Engineer: The target is ferrous iron transport protein A from Myxococcia: MPSASDSSAPTVALDSLRAGERAVIATVEAEGALAQRLADLGFLPGTPISLLRRAPLGDPISFWLRGCELCLRGREARTVRVLRS

The starting nanobody, numbered sequentially like the target, is: EVQLVESGGGLVQAGGSLRLSCAASGFTISGSLMTWYRQAPGKEREWVAAINADGDTFYADSVKGRFTISRDNSKNTVYLQMNSLKPEDTAVYYCNVMQYRGIKATKNYWGQGTQVTVSS

The two are predicted to dock like this:
């Protein structure tokens, strides 16, 4: 296999988890203000996260992270890439 | 220059054990999410295990209970202990790290891989 920077590591989008699934954050692909907000909320590489529930219409989505329940829109959660257990 | 060098692969009979090592240079592993992946011939590279800066460990379902990821920060090395090996575990195993600026990934580094072959 080629050396560094030749390919991205396989991950899945955070919004693809099922209720009750656990994962660990690998990367955040968000830009600008969303990226800063996610960092401020503690969406950091290596952080355990789980999907708690979805609103009846499927959006927004609730997550457990760093001892807190947080909500994201589906499009926001999609920018967070995780390693799913 | 960031480098990852895997070692410890080999040929082993089903039910056997191997311990892989990933020696890192050019950065300190203690603050990083360190990950093992594997790729069998003709298949996509798949995630196996990860260890974060806090020492929490995470495993793919296919290896849970059989594999253990660990690290030795003083040797800047990550390990994968593989027990109860199956022919399905046959693959090239790769160590991976991503570097960040804040939460944004800047570079993705792979080792050259180490071959694990499990005979029936």
């Amino acid at each position: 296999m080629p050396s560094a920077s030749d390919s991205s590591a396989p991950t899945v989008a955070l919004d693809s988890l099922r209720a009750g699934e656990r994962a660990v954050i690998a990367t955040v692909e968000a830009e600008g203000a969303l990226a800063q907000r996610l960092a401020d909320l503690g969406f950091l590489p290596g952080t355990p996260i789980s999907l708690l529930r979805r609103a009846p219409l499927g959006d927004p989505i609730s997550f457990w992270l760093r001892g807190c329940e947080l909500c994201l829109r589906g499009r926001e959660a999609r920018t967070v890439r995780v390693l799913r257990s | 220059e960031v480098q990852l060098v895997e070692s410890g692969g080999g040929l082993v009979q089903a039910g056997g054990s191997l311990r892989l090592s990933c020696a890192a240079s050019g950065f300190t592993i203690s603050g990083s999410l360190m990950t093992w992946y594997r790729q069998a011939p003709g298949k996509e590279r798949e995630w196996v295990a990860a260890i974060n800066a806090d020492g929490d460990t995470f495993y793919a379902d296919s290896v849970k209970g059989r594999f253990t990821i660990s690290r030795d920060n003083s040797k800047n090395t990550v390990y994968l202990q593989m027990n109860s090996l199956k022919p399905e575990d046959t693959a090239v195993y790769y160590c991976n790290v991503m570097q960040y600026r804040g939460i944004k990934a800047t570079k993705n580094y792979w080792g050259q891989g180490t071959q694990v072959t499990v005979s029936s």

Analyst: All structures and binding outcomes here are computed predictions, not laboratory measurements.

Engineer: Should the design with binder substitutions Tyr59→Leu and Asn96→Lys be considered a downgrade from the start?

Analyst: Yes, a predicted downgrade. Tyr59 in CDR2 only grazes the target's Ser85, and Asn96 in CDR3 only grazes its Ala9. The variant has no reliable modelled pose, and such faint contacts don't explain the loss. The starting design remains the baseline.

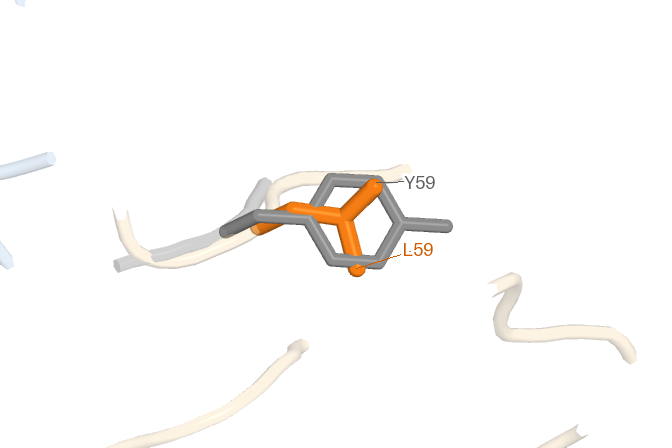
Tyr59→Leu is shown with the old side chain gray and the new one orange; target residues, blue in these close-ups, are too distant to appear here. Dashes in these pictures mark polar contacts in a single prediction; the text follows the consensus of the predictions, so the two can differ.

Engineer: Is the effect of Phe58→Tyr with Met98→Leu on affinity positive, negative, or null?

Analyst: Strongly negative, by prediction. Phe58 in CDR2 rests against the target's Val24 and Pro48, and Met98 in CDR3 against its Thr27. The variant cannot be placed with confidence. A hydroxyl may suit that nonpolar patch poorly, or branched leucine may fit less readily than flexible methionine.

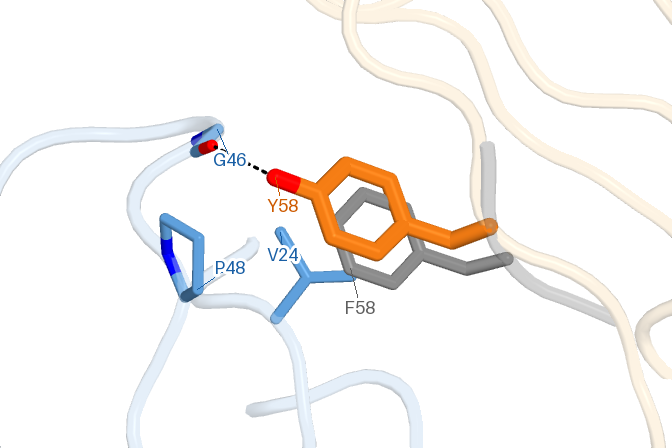
Phe58→Tyr is shown with target residues Val24, Gly46 and Pro48.

Engineer: What's the binding outcome of Phe58→Val with Asn96→His?

Analyst: A large predicted reduction, with no dependable pose. Valine is nonpolar but probably too short to cover the target's Val24 and Pro48 as the phenyl ring does. The bulkier histidine near target Ala9 could also contribute.

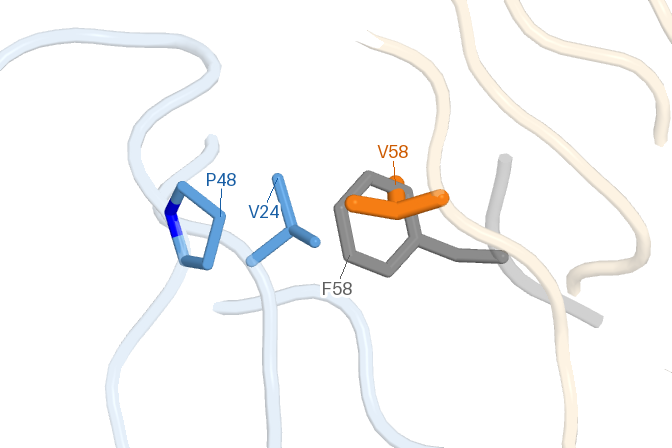
Phe58→Val is shown beside the target's Val24 and Pro48.

Engineer: Are Tyr100→Trp and Lys104→Arg, both in CDR3, harmful or helpful to the complex?

Analyst: Harmful, as modelled. Tyr100 hydrogen-bonds to the backbone of target Ala26 and lies against Ala26, Thr27 and Pro45. Lys104 bonds to the target backbone at Glu29 and Ala30 and forms a salt bridge with Glu31. Aromatic character and positive charge are both preserved, so the larger shapes may be the trouble, but the new pose is too uncertain to tell.

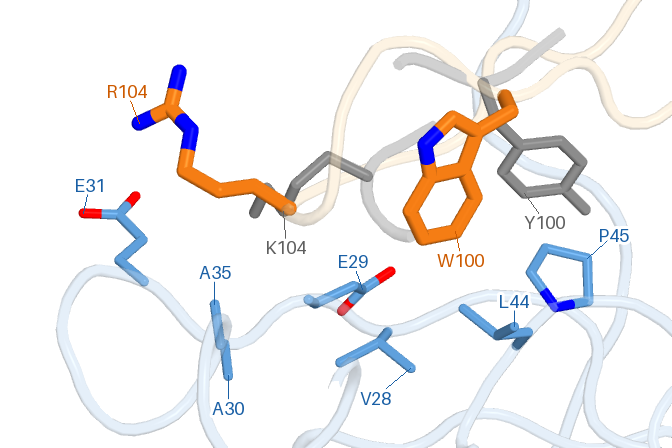
Tyr100→Trp and Lys104→Arg are shown with target residues including Glu29, Ala30, Glu31 and Pro45.

Engineer: Sort Asn96→Thr into one of three bins: stronger binder, weaker binder, or no change.

Analyst: No change is predicted. Threonine gives up the light touch on target Ala9, and the binder's Asn108 loses its hydrogen bond to the backbone of target Ser7. Neither contact seems to matter much. The baseline keeps Asn96.

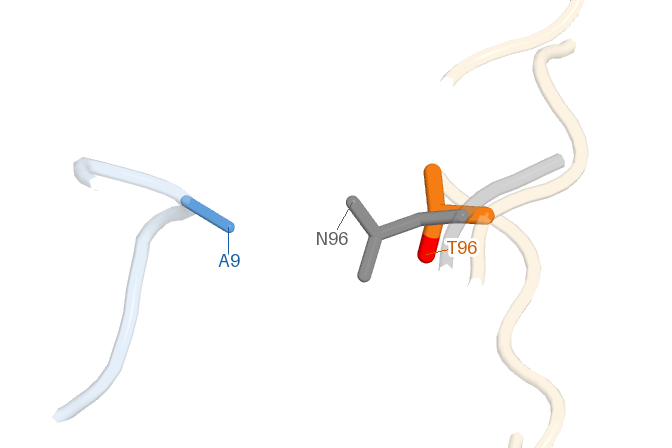
Asn96→Thr is shown with the target's Ala9.

Engineer: Is Leu33→Phe in CDR1 an improvement over the baseline?

Analyst: Yes, a predicted improvement. Leucine reaches only Gly46 on the target, whereas phenylalanine also meets Val24, Ala26 and Leu83. The broader ring plausibly covers nonpolar surface that leucine leaves open.

Elsewhere, the binder's Trp47 gains a hydrogen bond to the backbone of target Arg84, and binder Asp61 replaces it against target Ser85. The gain comes despite binder Lys104 losing its bond to target Ala30 and binder Lys64 nearing the like-charged target Arg22. This design becomes the baseline.

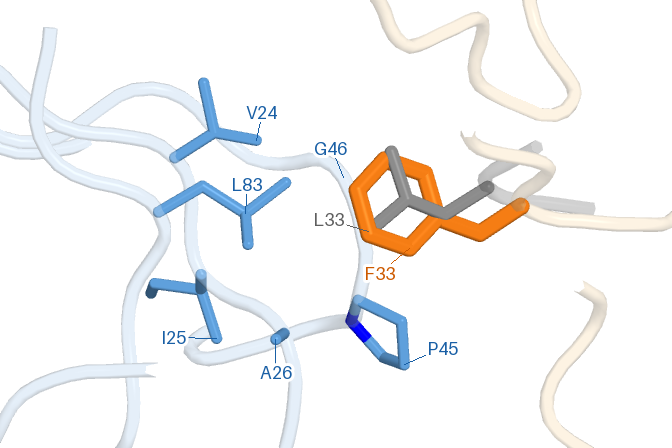
Leu33→Phe is shown among target residues including Val24, Ala26, Gly46 and Leu83.

Engineer: Should Asn52→Arg with Lys107→Asn count as a downgrade?

Analyst: Yes, a large predicted downgrade. Asn52 in CDR2 sits against target Gly46 and hydrogen-bonds to its backbone, while Lys107 in CDR3 just brushes target Ser5. No trustworthy pose emerges. Long, charged arginine may be unable to reproduce that close backbone contact, though its effect isn't isolated.

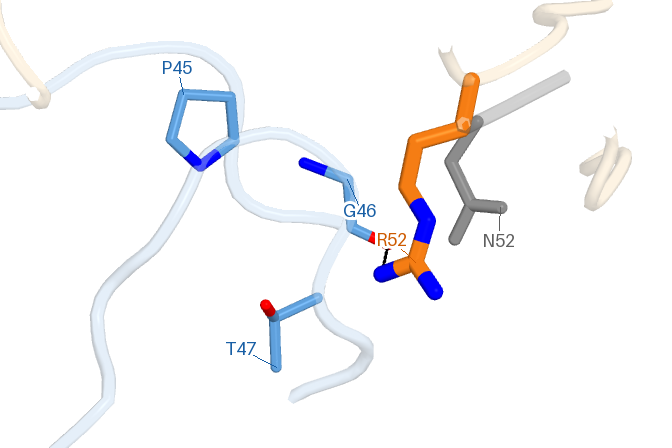
Asn52→Arg is shown with the target's Pro45, Gly46 and Thr47.

Engineer: Is the effect of Thr57→Pro with Ala105→Val positive, negative, or null?

Analyst: Positive, in the prediction. Position 57 in CDR2 has no lasting target contact with either residue. In CDR3, Ala105 lies against target Thr27 and bonds to it through its own backbone, whereas valine only skims it.

Packing shifts as well. The binder's Phe33 trades target Ala26 for Pro45, and Met98 gains contact with target Thr27 and Pro45. Binder Tyr37 and Tyr100 lose their hydrogen bonds to the target backbone at Pro10 and Ala26, respectively. Closer packing around Pro45, or a loop stiffened by proline, may outweigh those bonds. Neither substitution can be credited alone, and both enter the baseline.

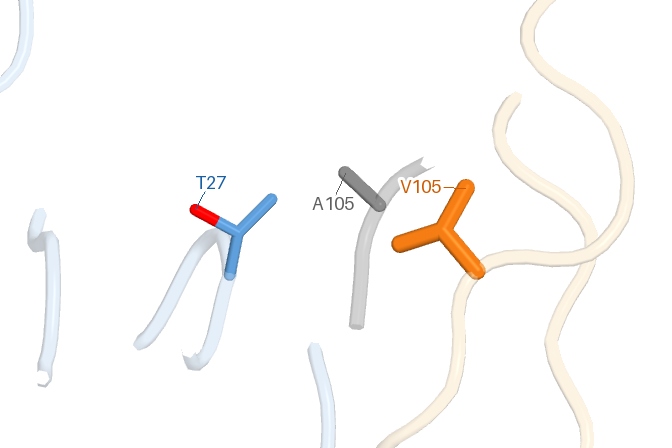
Ala105→Val is shown beside the target's Thr27.

Engineer: What's the binding outcome of Phe58→Tyr on its own?

Analyst: A predicted reduction. Tyrosine meets the same target residues, Val24 and Pro48, so the contacts alone don't explain it. One inference is that its hydroxyl gives up water near this nonpolar patch without finding a hydrogen-bond partner. Phe58 stays.

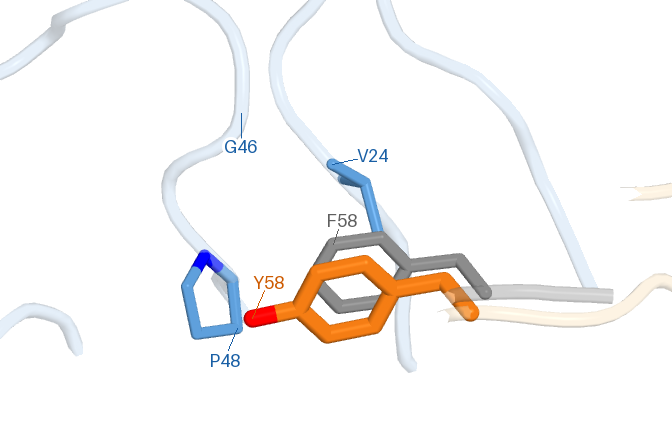
Phe58→Tyr is shown near the target's Val24, Gly46 and Pro48.

Engineer: Is Ala50→Met with Tyr100→Met harmful or helpful?

Analyst: It is predicted to be very harmful. Ala50 in CDR2 lightly touches target Leu83, and Tyr100 leans on target Pro45. The variant's placement is uncertain. Methionine might crowd the space at 50, while at 100 it removes an aromatic face, often a good partner for a proline ring.

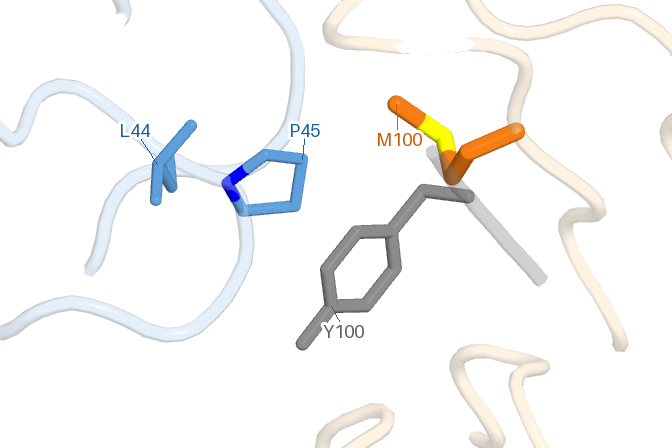
Tyr100→Met is shown with the target's Leu44 and Pro45.

Engineer: Which bin takes Phe33→Tyr with Phe58→Tyr: stronger, weaker, or no change?

Analyst: Much weaker, as computed, and without a reliable pose. Phe33 covers the target's Val24, Pro45, Gly46 and Leu83, and Phe58 its Val24 and Pro48. Both substitutions bring hydroxyls to a largely nonpolar surface. Tyr58 alone gives a smaller setback on this baseline, which suggests that Tyr33 adds to the cost.

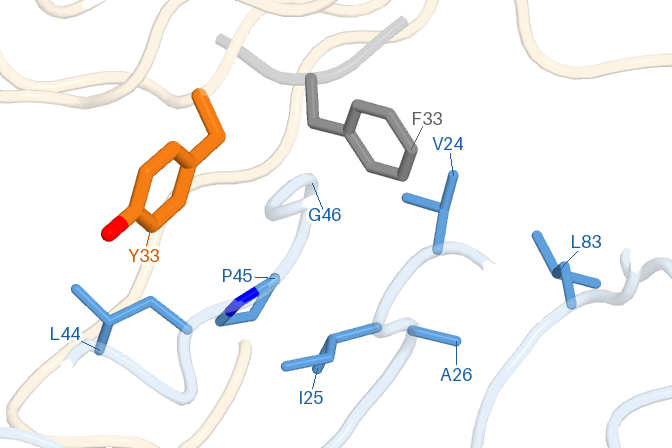
Phe33→Tyr is shown with target residues including Val24, Pro45, Gly46 and Leu83.

Engineer: Is Asp54→Glu with Tyr59→Asp, both in CDR2, an improvement over the baseline?

Analyst: Yes, an improvement is predicted. Position 54 has no persistent target contact before or after, and position 59 still only grazes target Ser85, so the contacts offer no explanation. The added negative charge or altered loop preferences might contribute, but that is conjecture. Both substitutions join the baseline.

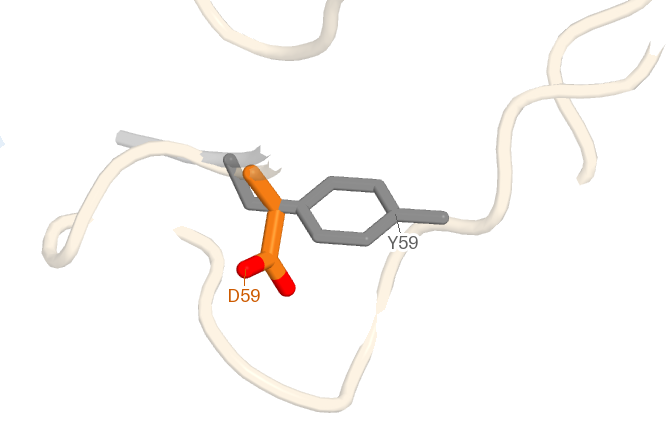
Tyr59→Asp is shown with no target residue near enough to draw.

Engineer: Should Asn52→Thr with Phe58→Ile be considered a downgrade?

Analyst: Yes, a severe one in the prediction. Asn52 supplies the bond to target Gly46, and Phe58 the ring against target Val24 and Pro48. The replacements keep polar and nonpolar character, respectively, but branch near the backbone and may lack the reach. With no credible pose, it is unclear which contact suffers.

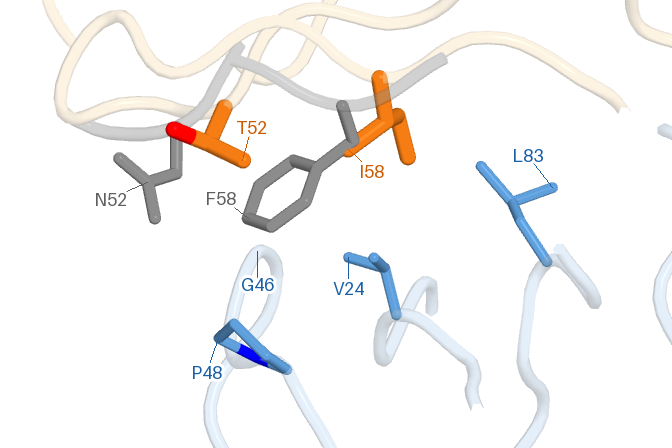
Asn52→Thr and Phe58→Ile are shown with the target's Val24, Gly46, Pro48 and Leu83.

Engineer: Is the effect of Ile103→Phe with Asn108→Gly, both in CDR3, positive, negative, or null?

Analyst: The expected effect is strongly negative. Ile103 nestles between the target's strand residue Val28 and helix residues Ala35 and Ala39. Phenylalanine keeps the alanines but loses Val28. Position 108 exchanges a faint contact with target Asp6 for faint ones with Ala4 and Ser5.

The binder's Met98 also leaves target Thr27 and Pro45, although Phe33 picks up target Ala26 and Val105 settles on Thr27. A poorly fitting ring or a more flexible backbone could be displacing the loop.

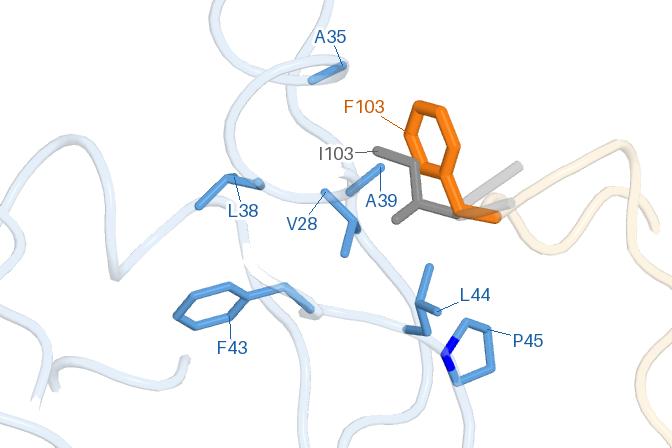
Ile103→Phe is shown among target residues including Val28, Ala35 and Ala39.

Engineer: What's the binding outcome of Gln99→Gly in CDR3?

Analyst: A large predicted reduction. Neither residue holds a contact with the target, yet the binder's Phe33 and Met98 both lose target Pro45. New packing of Phe33 on target Ala26 and binder Val105 on target Thr27 apparently doesn't compensate. Glutamine probably helps maintain a loop shape that glycine loosens.

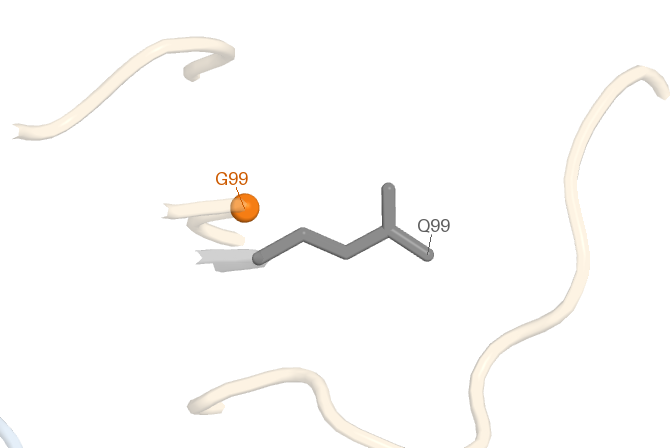
Gln99→Gly is shown with no target residue within drawing range.

Engineer: Is Thr35→Trp in CDR1 harmful or helpful to the complex?

Analyst: Very harmful, as modelled. Thr35 only just reaches target Leu83, and the variant finds no convincing pose. There is probably too little room for tryptophan's double ring.

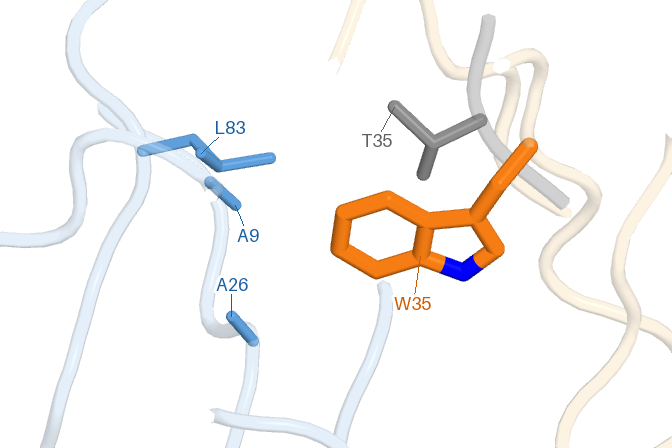
Thr35→Trp is shown with the target's Ala9, Ala26 and Leu83.

Engineer: Sort Met98→Arg with Ile103→Thr: stronger binder, weaker binder, or no change.

Analyst: A much weaker binder, by prediction. Met98 lies against target Thr27 and Pro45, whereas arginine merely skims Ala9, Ala26 and Thr27. Thr103 retains target Val28 and Ala39 and exchanges Ala35 for Leu38. Both substitutions put polar groups where nonpolar side chains pack, and either could account for the loss. The baseline stands.

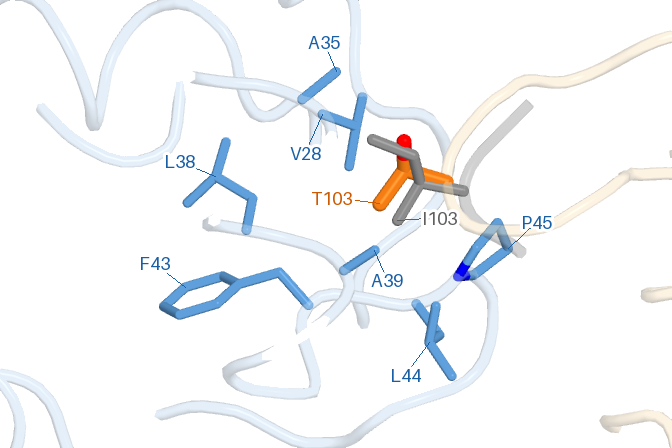
Ile103→Thr is shown with target residues including Val28, Ala35, Leu38 and Ala39.

Engineer: Which design is best overall?

Analyst: The one carrying Leu33→Phe, Asp54→Glu, Thr57→Pro, Tyr59→Asp and Ala105→Val. It is predicted to bind far better than the start, with a confidently modelled interface: EVQLVESGGGLVQAGGSLRLSCAASGFTISGSFMTWYRQAPGKEREWVAAINAEGDPFDADSVKGRFTISRDNSKNTVYLQMNSLKPEDTAVYYCNVMQYRGIKVTKNYWGQGTQVTVSS

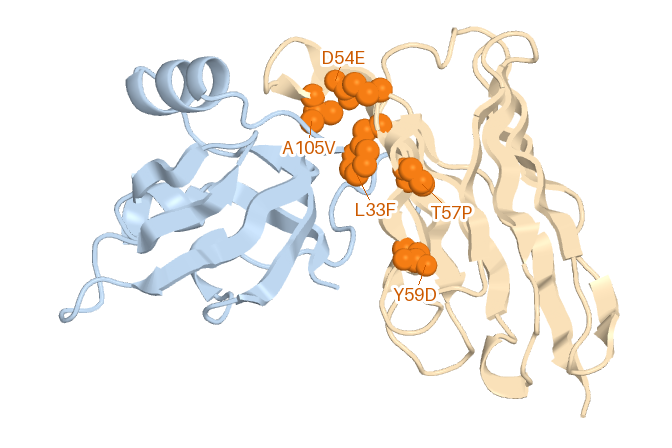
The whole final complex is shown with the target pale blue, the binder pale orange and the side chains that differ from the start as orange spheres.

Engineer: What does this target want from a binder?

Analyst: The predictions favor nonpolar coverage of the target's Val24, Pro45, Gly46, Pro48 and Leu83, with phenylalanine at binder positions 33 and 58. Both preferences are supported by single substitutions. They also favor keeping the binder's short, polar Asn52 at the Gly46 backbone, flexible Met98 and aromatic Tyr100 at Pro45, and aliphatic Ile103 against target Val28, Ala35 and Ala39, though that evidence comes from pairs.

The binder's framework completes the modelled interface: Trp47 and Asp61 meet the target's C-terminal end, while Tyr37, Tyr94 and Trp110 meet its N-terminal stretch. Binder Pro57 with Val105, and Glu54 with Asp59, are favored as pairs despite little direct contact.

On the binder, the predictions argue against hydroxyls on the rings at 33 and 58, great bulk at 35 and glycine at 99. Less certainly, they disfavor smaller branched residues at 58, charge at 98, and polar or aromatic replacements at 103.